The target is a VOC family protein from Micrococcaceae, possibly a single domain of it. Its binding site is a surface of strands edged by loops, and the binder is a helical minibinder of 75 residues.

Target sequence: MGGVVHFEIPADDEDRARNFYHSNFGWSFQVIPESEYSLAQTSGQQPGSADAPPTSINGGIYRRNAGLNSVVVTIEVADIDAALQSINDSGGSTLRGKMEVPGSGWNAYFTDPEGNVIGLWQNAGPGGS

Starting binder: SDEDDEELRRALRRLERRFRRVVRELRDDPDPDNPFARAIRAMEGDPEALERFLAPYLSGARHNLWARFEERRRR

Here is the predicted structure of the unmutated complex.
Amino acid sequence: MGGVVHFEIPADDEDRARNFYHSNFGWSFQVIPESEYSLAQTSGQQPGSADAPPTSINGGIYRRNAGLNSVVVTIEVADIDAALQSINDSGGSTLRGKMEVPGSGWNAYFTDPEGNVIGLWQNAGPGGS
Amino acid sequence: SDEDDEELRRALRRLERRFRRVVRELRDDPDPDNPFARAIRAMEGDPEALERFLAPYLSGARHNLWARFEERRRR
């Protein structure tokens, strides 16, 4: 079972995109220097607060390039290996296989049968070191 | 597997260092209204919650960097 936990929005002008989402929707941003990537927080509520909107997700804005040029959502799964197997058996294909995000978990990316690029995220899990 | 793979690994390490630096600076940011600083400070007593908050950001940033290296390889 998997919900969407993250998104990526491409931009040709990152300042313009940040200003657009801030002024229209109140998003807040943190730029990672020299990375062409901005972190987005879509709710002003503190994570884990009883007042936090339960459906808000956070994401990133990235500088568009030939290999990554669309909105991408990322689905959390319990087991990326099993998910990729199921995806490949059902008309999708692996774009970039499972790779560790040190200390945090793993990600992977696939193309669905409609040609959309979609991400996968697996937490290190309970008791994960 | 060759010079391109080594360049990618070095770039990923630089990205991770920048990310950690930003997180440290946000933790120490005196501005009480910075939403990222507030979130980080609110989770200081729960390292697992903080990691779950930060990890998707780092994951996305790393994939963006990977995609740029793949773009170069295609060229």

All structures here are predicted, and every verdict on binding is computed from their interfaces rather than measured.

At the start, binder helix 3 runs across the site, while helices 1 and 2 meet the region around target Gln30 and Leu39. Each design edits the incumbent, the best binder so far. Residues belong to the binder unless marked as the target's.

## Design 1

What do Pro56Ser, Tyr57Thr and Arg68Tyr do in helix 3? Predicted binding is far weaker. In the incumbent, Pro56 and Tyr57 rest against target His6, and Arg68 forms a salt bridge with target Glu36. The variant cannot be placed reliably, so its contacts offer no explanation.

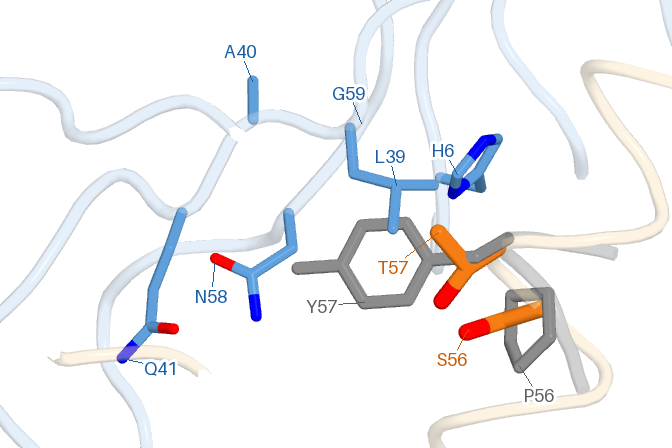
Tyr57Thr and Pro56Ser near target His6 and Leu39, with old side chains gray, new ones orange and target residues blue. Only one of the repeated predictions is pictured each time, with dashes for its possible hydrogen bonds; only those that persist from model to model count as bonds in the text.

## Design 2

How does helix 3 take Tyr57Leu, Asn64Arg and Arg68Lys? This design is predicted to bind far worse. Leu57 keeps target Leu39 but loses target His6 and the hydrogen bond to target Ala40. Arg64 takes over the salt bridge to target Glu36, which Lys68 only grazes. Moving the charge apparently cannot offset what is lost.

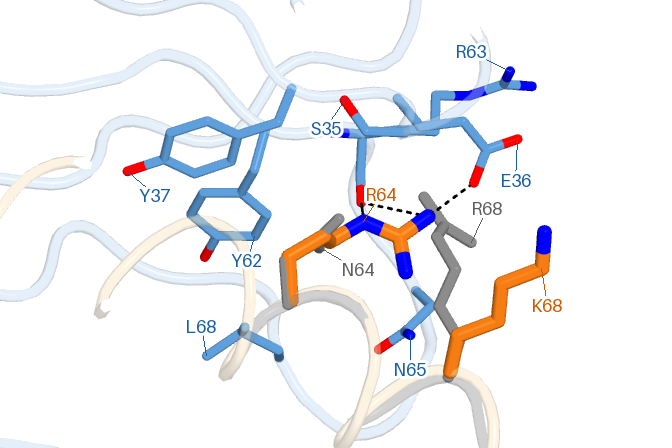
Asn64Arg and Arg68Lys beside target Glu36, Tyr37 and Arg63.

## Design 3

What follows from Arg18Gln in helix 1 with Phe36Leu and Ala39Val in helix 2? Predicted binding is essentially unchanged, and the incumbent stays. Gln18 gives up a salt bridge to target Glu34, and Leu36 covers less strand surface but still meets target Leu39. Val39 reaches target Gln46, which may compensate.

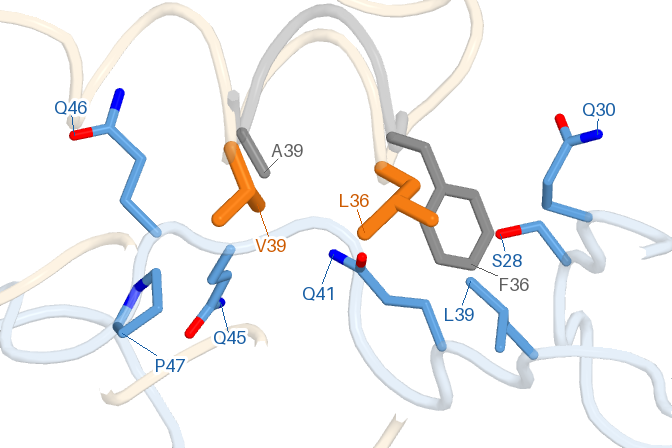
Phe36Leu and Ala39Val with target Leu39, Gln41 and Gln46.

## Design 4

How do Phe36Thr, Ala39Leu and Tyr57Val fare? Together they are predicted to be harmful. Thr36 trades broad packing for a hydrogen bond to target Gln41, and Val57 falls short of target His6. Although Leu39 settles against target Gln46 and Pro47, removing both aromatic rings probably leaves the strands poorly covered.

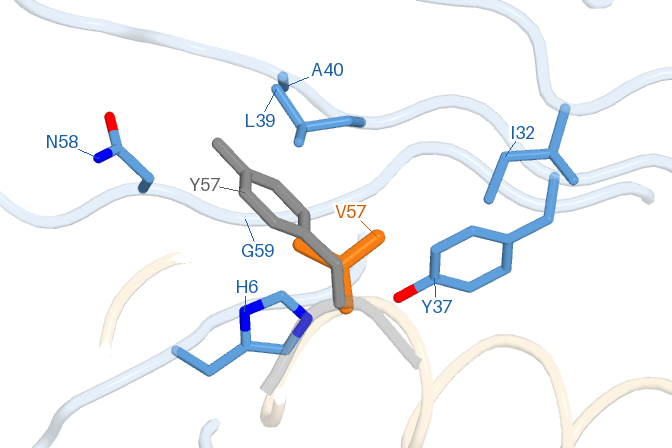
Tyr57Val among target His6, Tyr37 and Leu39.

## Design 5

What happens with Arg18Ile and Ser59Pro? Predicted binding is greatly reduced, and no dependable complex emerges. The incumbent's Ser59 hydrogen bonds to target Asn107 through both backbone and side chain. Proline lacks a backbone NH and may distort helix 3, though Ile18 also removes the charge facing target Glu34.

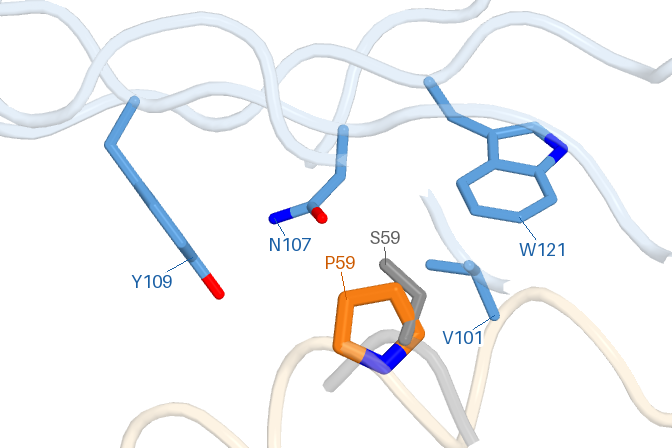
Ser59Pro near target Asn107 and Trp121.

## Design 6

Do Glu51Asn and Ala67Ser, far apart on helix 3, make a difference? Predicted binding is improved, and both edits enter the incumbent. Asn51 keeps the contact with target Ser104 and adds a hydrogen bond to its backbone. Ser67 stays against target Leu68 while bonding to target Asn65. Short polar side chains seem to suit these spots, though either edit could be responsible.

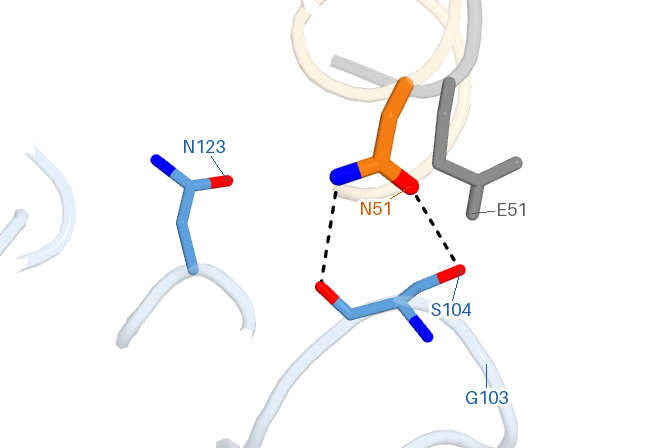
Glu51Asn beside target Gly103, Ser104 and Asn123.

## Design 7

Where do Phe53Tyr, Ala55Gly and Trp66Arg lead? The design is predicted to bind better and becomes the incumbent. Tyr53 preserves the ring's packing and adds a hydrogen bond to target Gln41. Gly55 largely withdraws from target Trp121 and Pro56 now meets it, perhaps seating the helix more closely. Arg66 gains target Met99 but sits near the like charge of target Arg96, so not every edit necessarily helps.

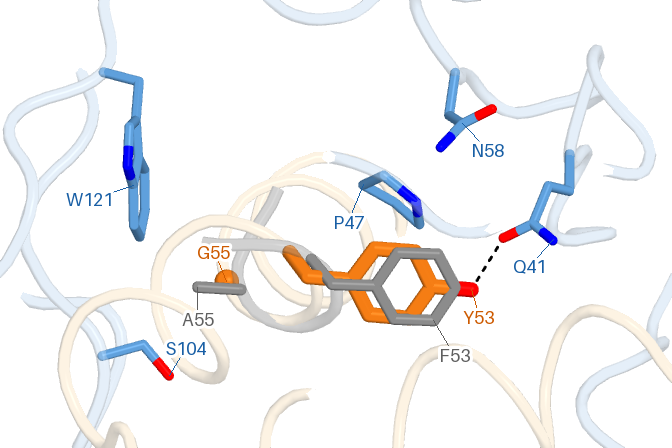
Phe53Tyr and Ala55Gly with target Gln41, Pro47 and Trp121.

## Design 8

What comes of Met43Lys, Glu44Ala and His63Glu? They are predicted to be harmless, with no clear gain, and are not kept. Lys43 loses target Pro47, while loop position 44 has no lasting contact either way. Glu63 leaves target Leu68 but turns a hydrogen bond with target Arg96 into a salt bridge, so gains and losses may cancel.

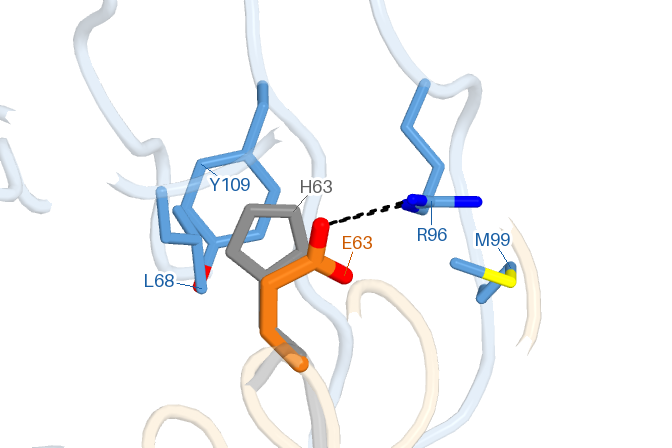
His63Glu near target Leu68, Arg96 and Tyr109.

## Design 9

What if Met43Lys comes with Ser59Ala and Asn64Val? Predicted binding is stronger, and all three edits are carried forward. Val64 exchanges hydrogen bonds for a nonpolar seat among target Tyr37, Tyr62 and Leu68, a plausible source of the gain. Ala59 sheds a hydrogen bond but still lies against target Asn107 and Trp121. Lys43 again finds no steady partner.

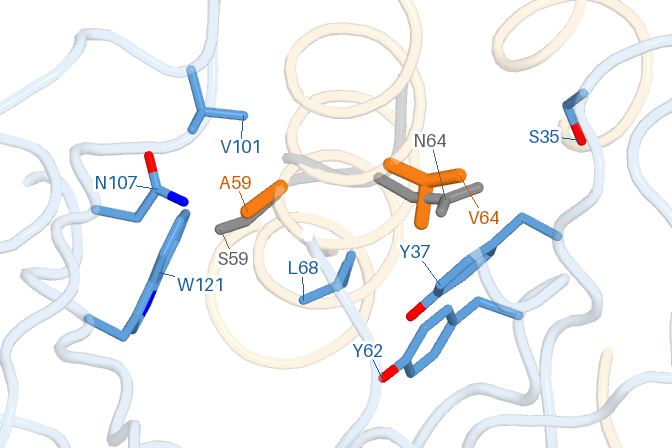
Asn64Val and Ser59Ala with target Tyr37, Tyr62, Leu68 and Trp121.

## Design 10

How does the binder respond to Asp29Ser, Tyr57Lys and His63Glu? Predicted binding is about the same, so the incumbent holds. Loop position 29 stays off the interface, and Glu63 pairs with target Arg96. Lys57 loses tyrosine's hydrogen bond but still reaches target His6 and Leu39, suggesting that its long chain partly replaces the ring.

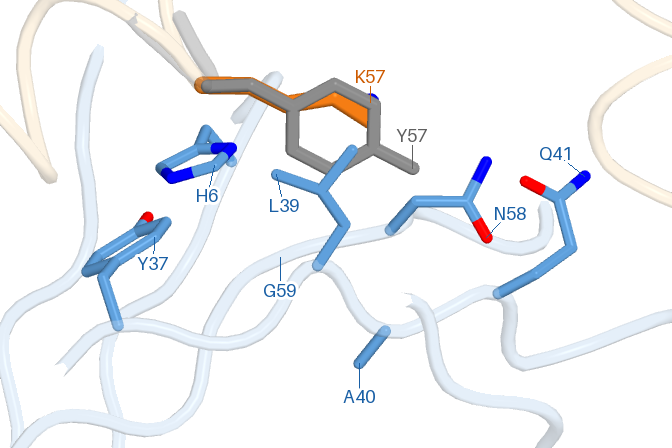
Tyr57Lys beside target His6, Leu39 and Ala40.

## Design 11

What is the effect of Phe36Asp, Arg52His and Tyr53Arg? Predicted binding is much weaker. Asp36 retains only target Gln41 from phenylalanine's patch, His52 loses the salt bridge to target Glu76, and Arg53 bonds to target Gln41 without tyrosine's packing. The binder shifts, perhaps partly because a carboxylate is a poor match for the surface around target Leu39.

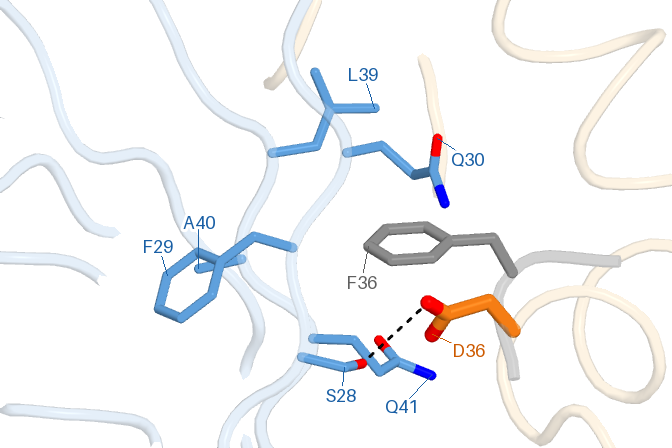
Phe36Asp with target Phe29, Leu39 and Gln41.

## Design 12

How do Glu48Arg, Gly55Val and His63Asp affect helix 3? The set is predicted to be very harmful. With no trustworthy placement, only the incumbent offers clues. Gly55 lies close to target Val101 and Trp121, where a branched valine might crowd, and aspartate may be too short to replace His63 against target Arg96 and Tyr109.

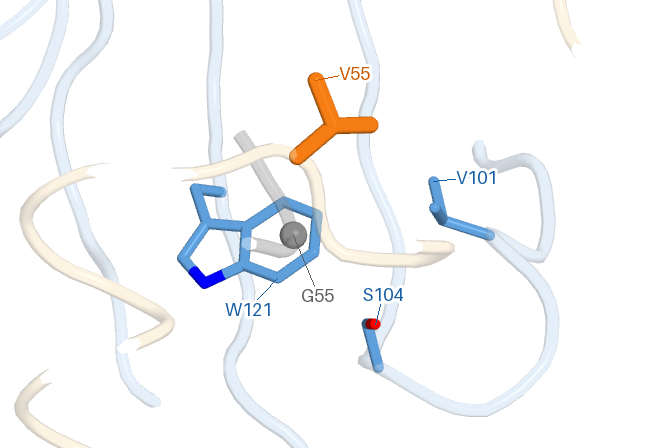
Gly55Val laid onto the incumbent's pose, near target Val101, Ser104 and Trp121.

## Design 13

What about Glu16Leu, Gly55Arg and His63Trp? The design is predicted to bind worse. Leu16 loses target Pro102. Arg55 gains hydrogen bonds to the backbone of target Gly103 and Ser104, while Trp63 abandons target Arg96 and reaches target Val72 and Val117. The added bulk may unsettle the fit, since Glu48 also loses its backbone bond to target Asn123.

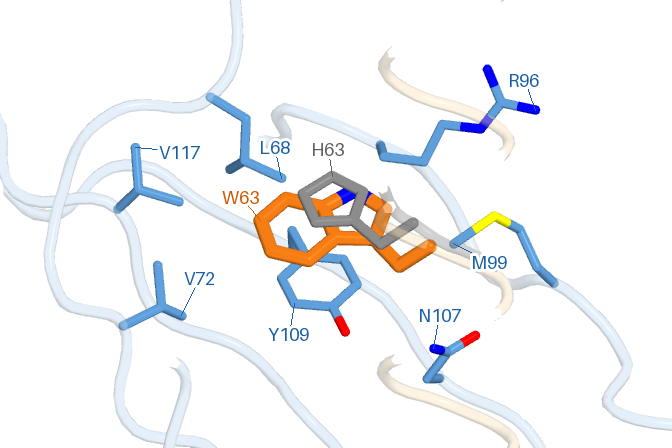
His63Trp among target Val72, Arg96, Tyr109 and Val117.

## Design 14

And if Gly55Arg accompanies Ala59Pro and Val64Arg? Predicted binding is sharply reduced, and the binder's position becomes uncertain. Each edit is suspect: Arg55 adds bulk near target Trp121, Pro59 may bend the helix, and Arg64 puts a charge where valine meets nonpolar side chains.

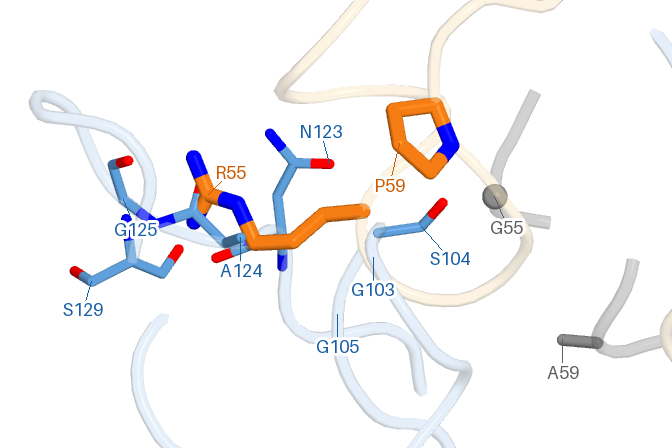
Ala59Pro and Gly55Arg laid onto the incumbent's pose, with target Gly103, Ser104 and Asn123.

## Design 15

Do Glu48Ala, Tyr57Trp and Arg68Ala change the picture? Predicted binding is roughly unchanged, and the edits are set aside. Trp57 still covers target His6 and Leu39, bonding to the backbone of target Gly59 instead of target Ala40. Ala48 keeps its backbone bond to target Asn123. The salt bridge from Arg68 to target Glu36 disappears and seems dispensable here.

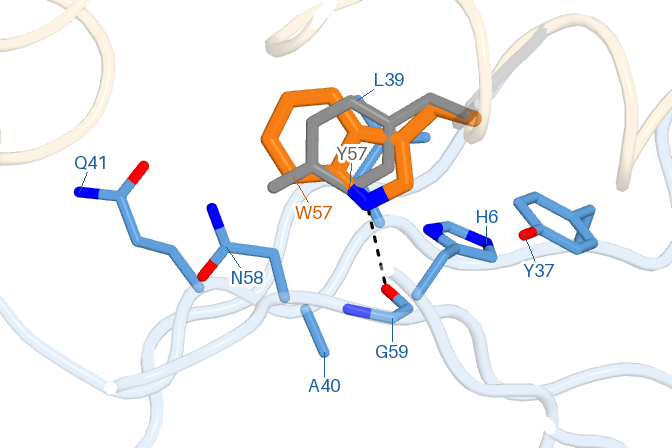
Tyr57Trp near target His6, Leu39 and Gly59.

## Design 16

What do Tyr57Glu, His63Glu and Ser67Leu bring? The design is predicted to bind about as well as the incumbent, which remains. Glu57 keeps target His6 and Leu39 and hydrogen bonds to target Tyr37, while Glu63 again pairs with target Arg96. Leu67 swaps a hydrogen bond to target Asn65 for packing, possibly an even trade.

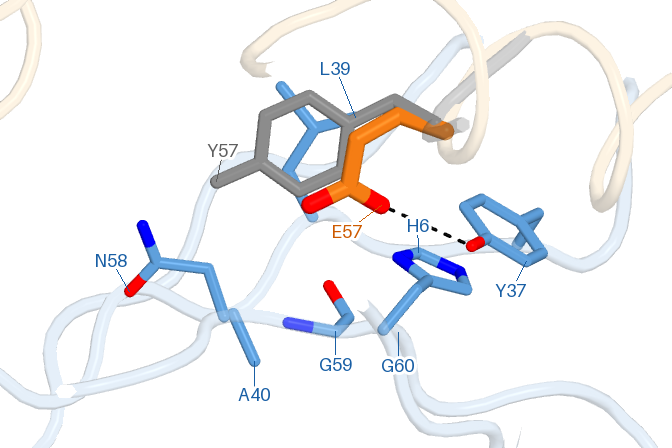
Tyr57Glu with target His6, Tyr37 and Leu39.

## Design 17

How do Arg18Phe, Pro56Ile and Ala61Ile turn out? Predicted binding is reduced. Phe18 loses the salt bridge to target Glu34 and the hydrogen bond to target Pro33. Ile56 adds target Val5 and Ile61 adds target Leu39, but Glu48 and Arg52 lose contacts, hinting that the larger side chains nudge helix 3.

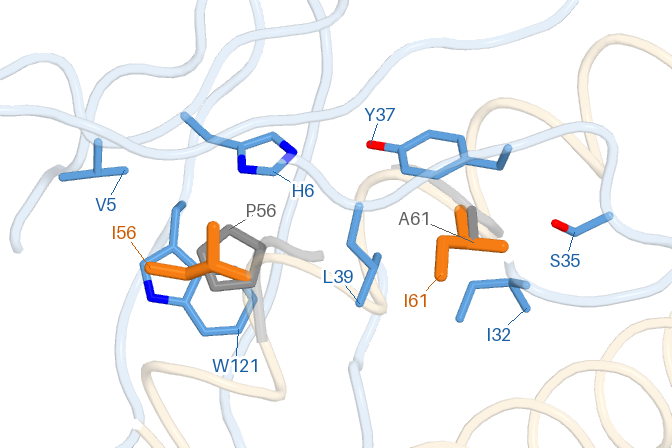
Pro56Ile and Ala61Ile beside target Val5, His6, Tyr37 and Leu39.

## Design 18

What results from Phe36Ser with Pro56Leu? The pair is predicted to be harmful. Ser36 merely brushes target Gln30 and Gln41, where phenylalanine packs broadly. Leu56 gains target Val5, but Tyr57 loses its packing against target Ala40. Either change could account for the decline.

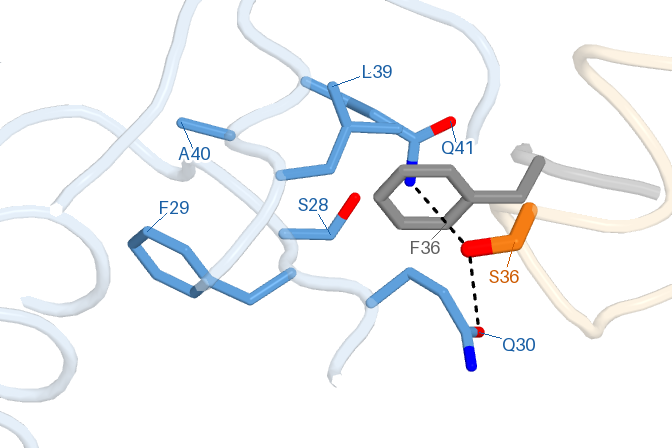
Phe36Ser near target Gln30, Leu39 and Gln41.

## What this target wants

The best binder is design 9, predicted to bind far better than the start. It carries Met43Lys, Glu51Asn, Phe53Tyr, Ala55Gly, Ser59Ala, Asn64Val, Trp66Arg and Ala67Ser.

Final binder: SDEDDEELRRALRRLERRFRRVVRELRDDPDPDNPFARAIRAKEGDPEALNRYLGPYLAGARHVLRSRFEERRRR

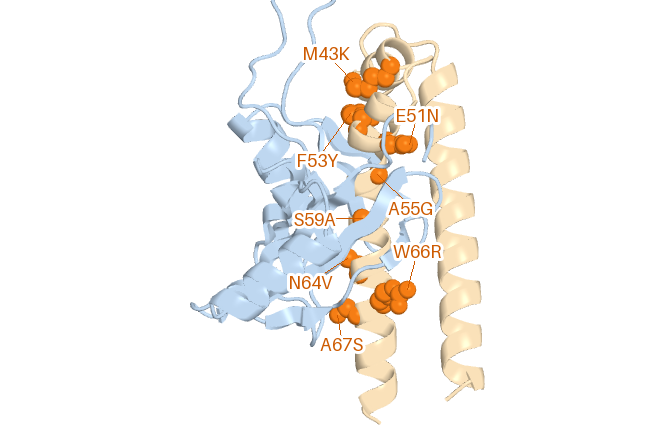
The final complex, with the target pale blue, the binder pale orange and side chains that differ from the start as orange spheres.

Because edits always come in groups, the preference at any one position is an inference. On the strands around target Leu39, the predictions favor a sizeable hydrophobic residue at binder position 36, phenylalanine or leucine. Position 57 seems to need a side chain that reaches target His6: tyrosine serves, designs with tryptophan, lysine or glutamate hold level, and those with threonine, valine or leucine fall behind.

Along helix 3, the predictions favor a compact Gly55, Pro56 and Ala59 facing target Trp121, and a nonpolar Val64 against target Tyr37, Tyr62 and Leu68. Around these they favor polar partners: Asn51 at target Ser104, Tyr53 at target Gln41, Ser67 at target Asn65, and histidine or glutamate at position 63 for target Arg96. They argue against small polar residues at 36, bulk at 55, replacing Pro56, proline at 59 and arginine at 64.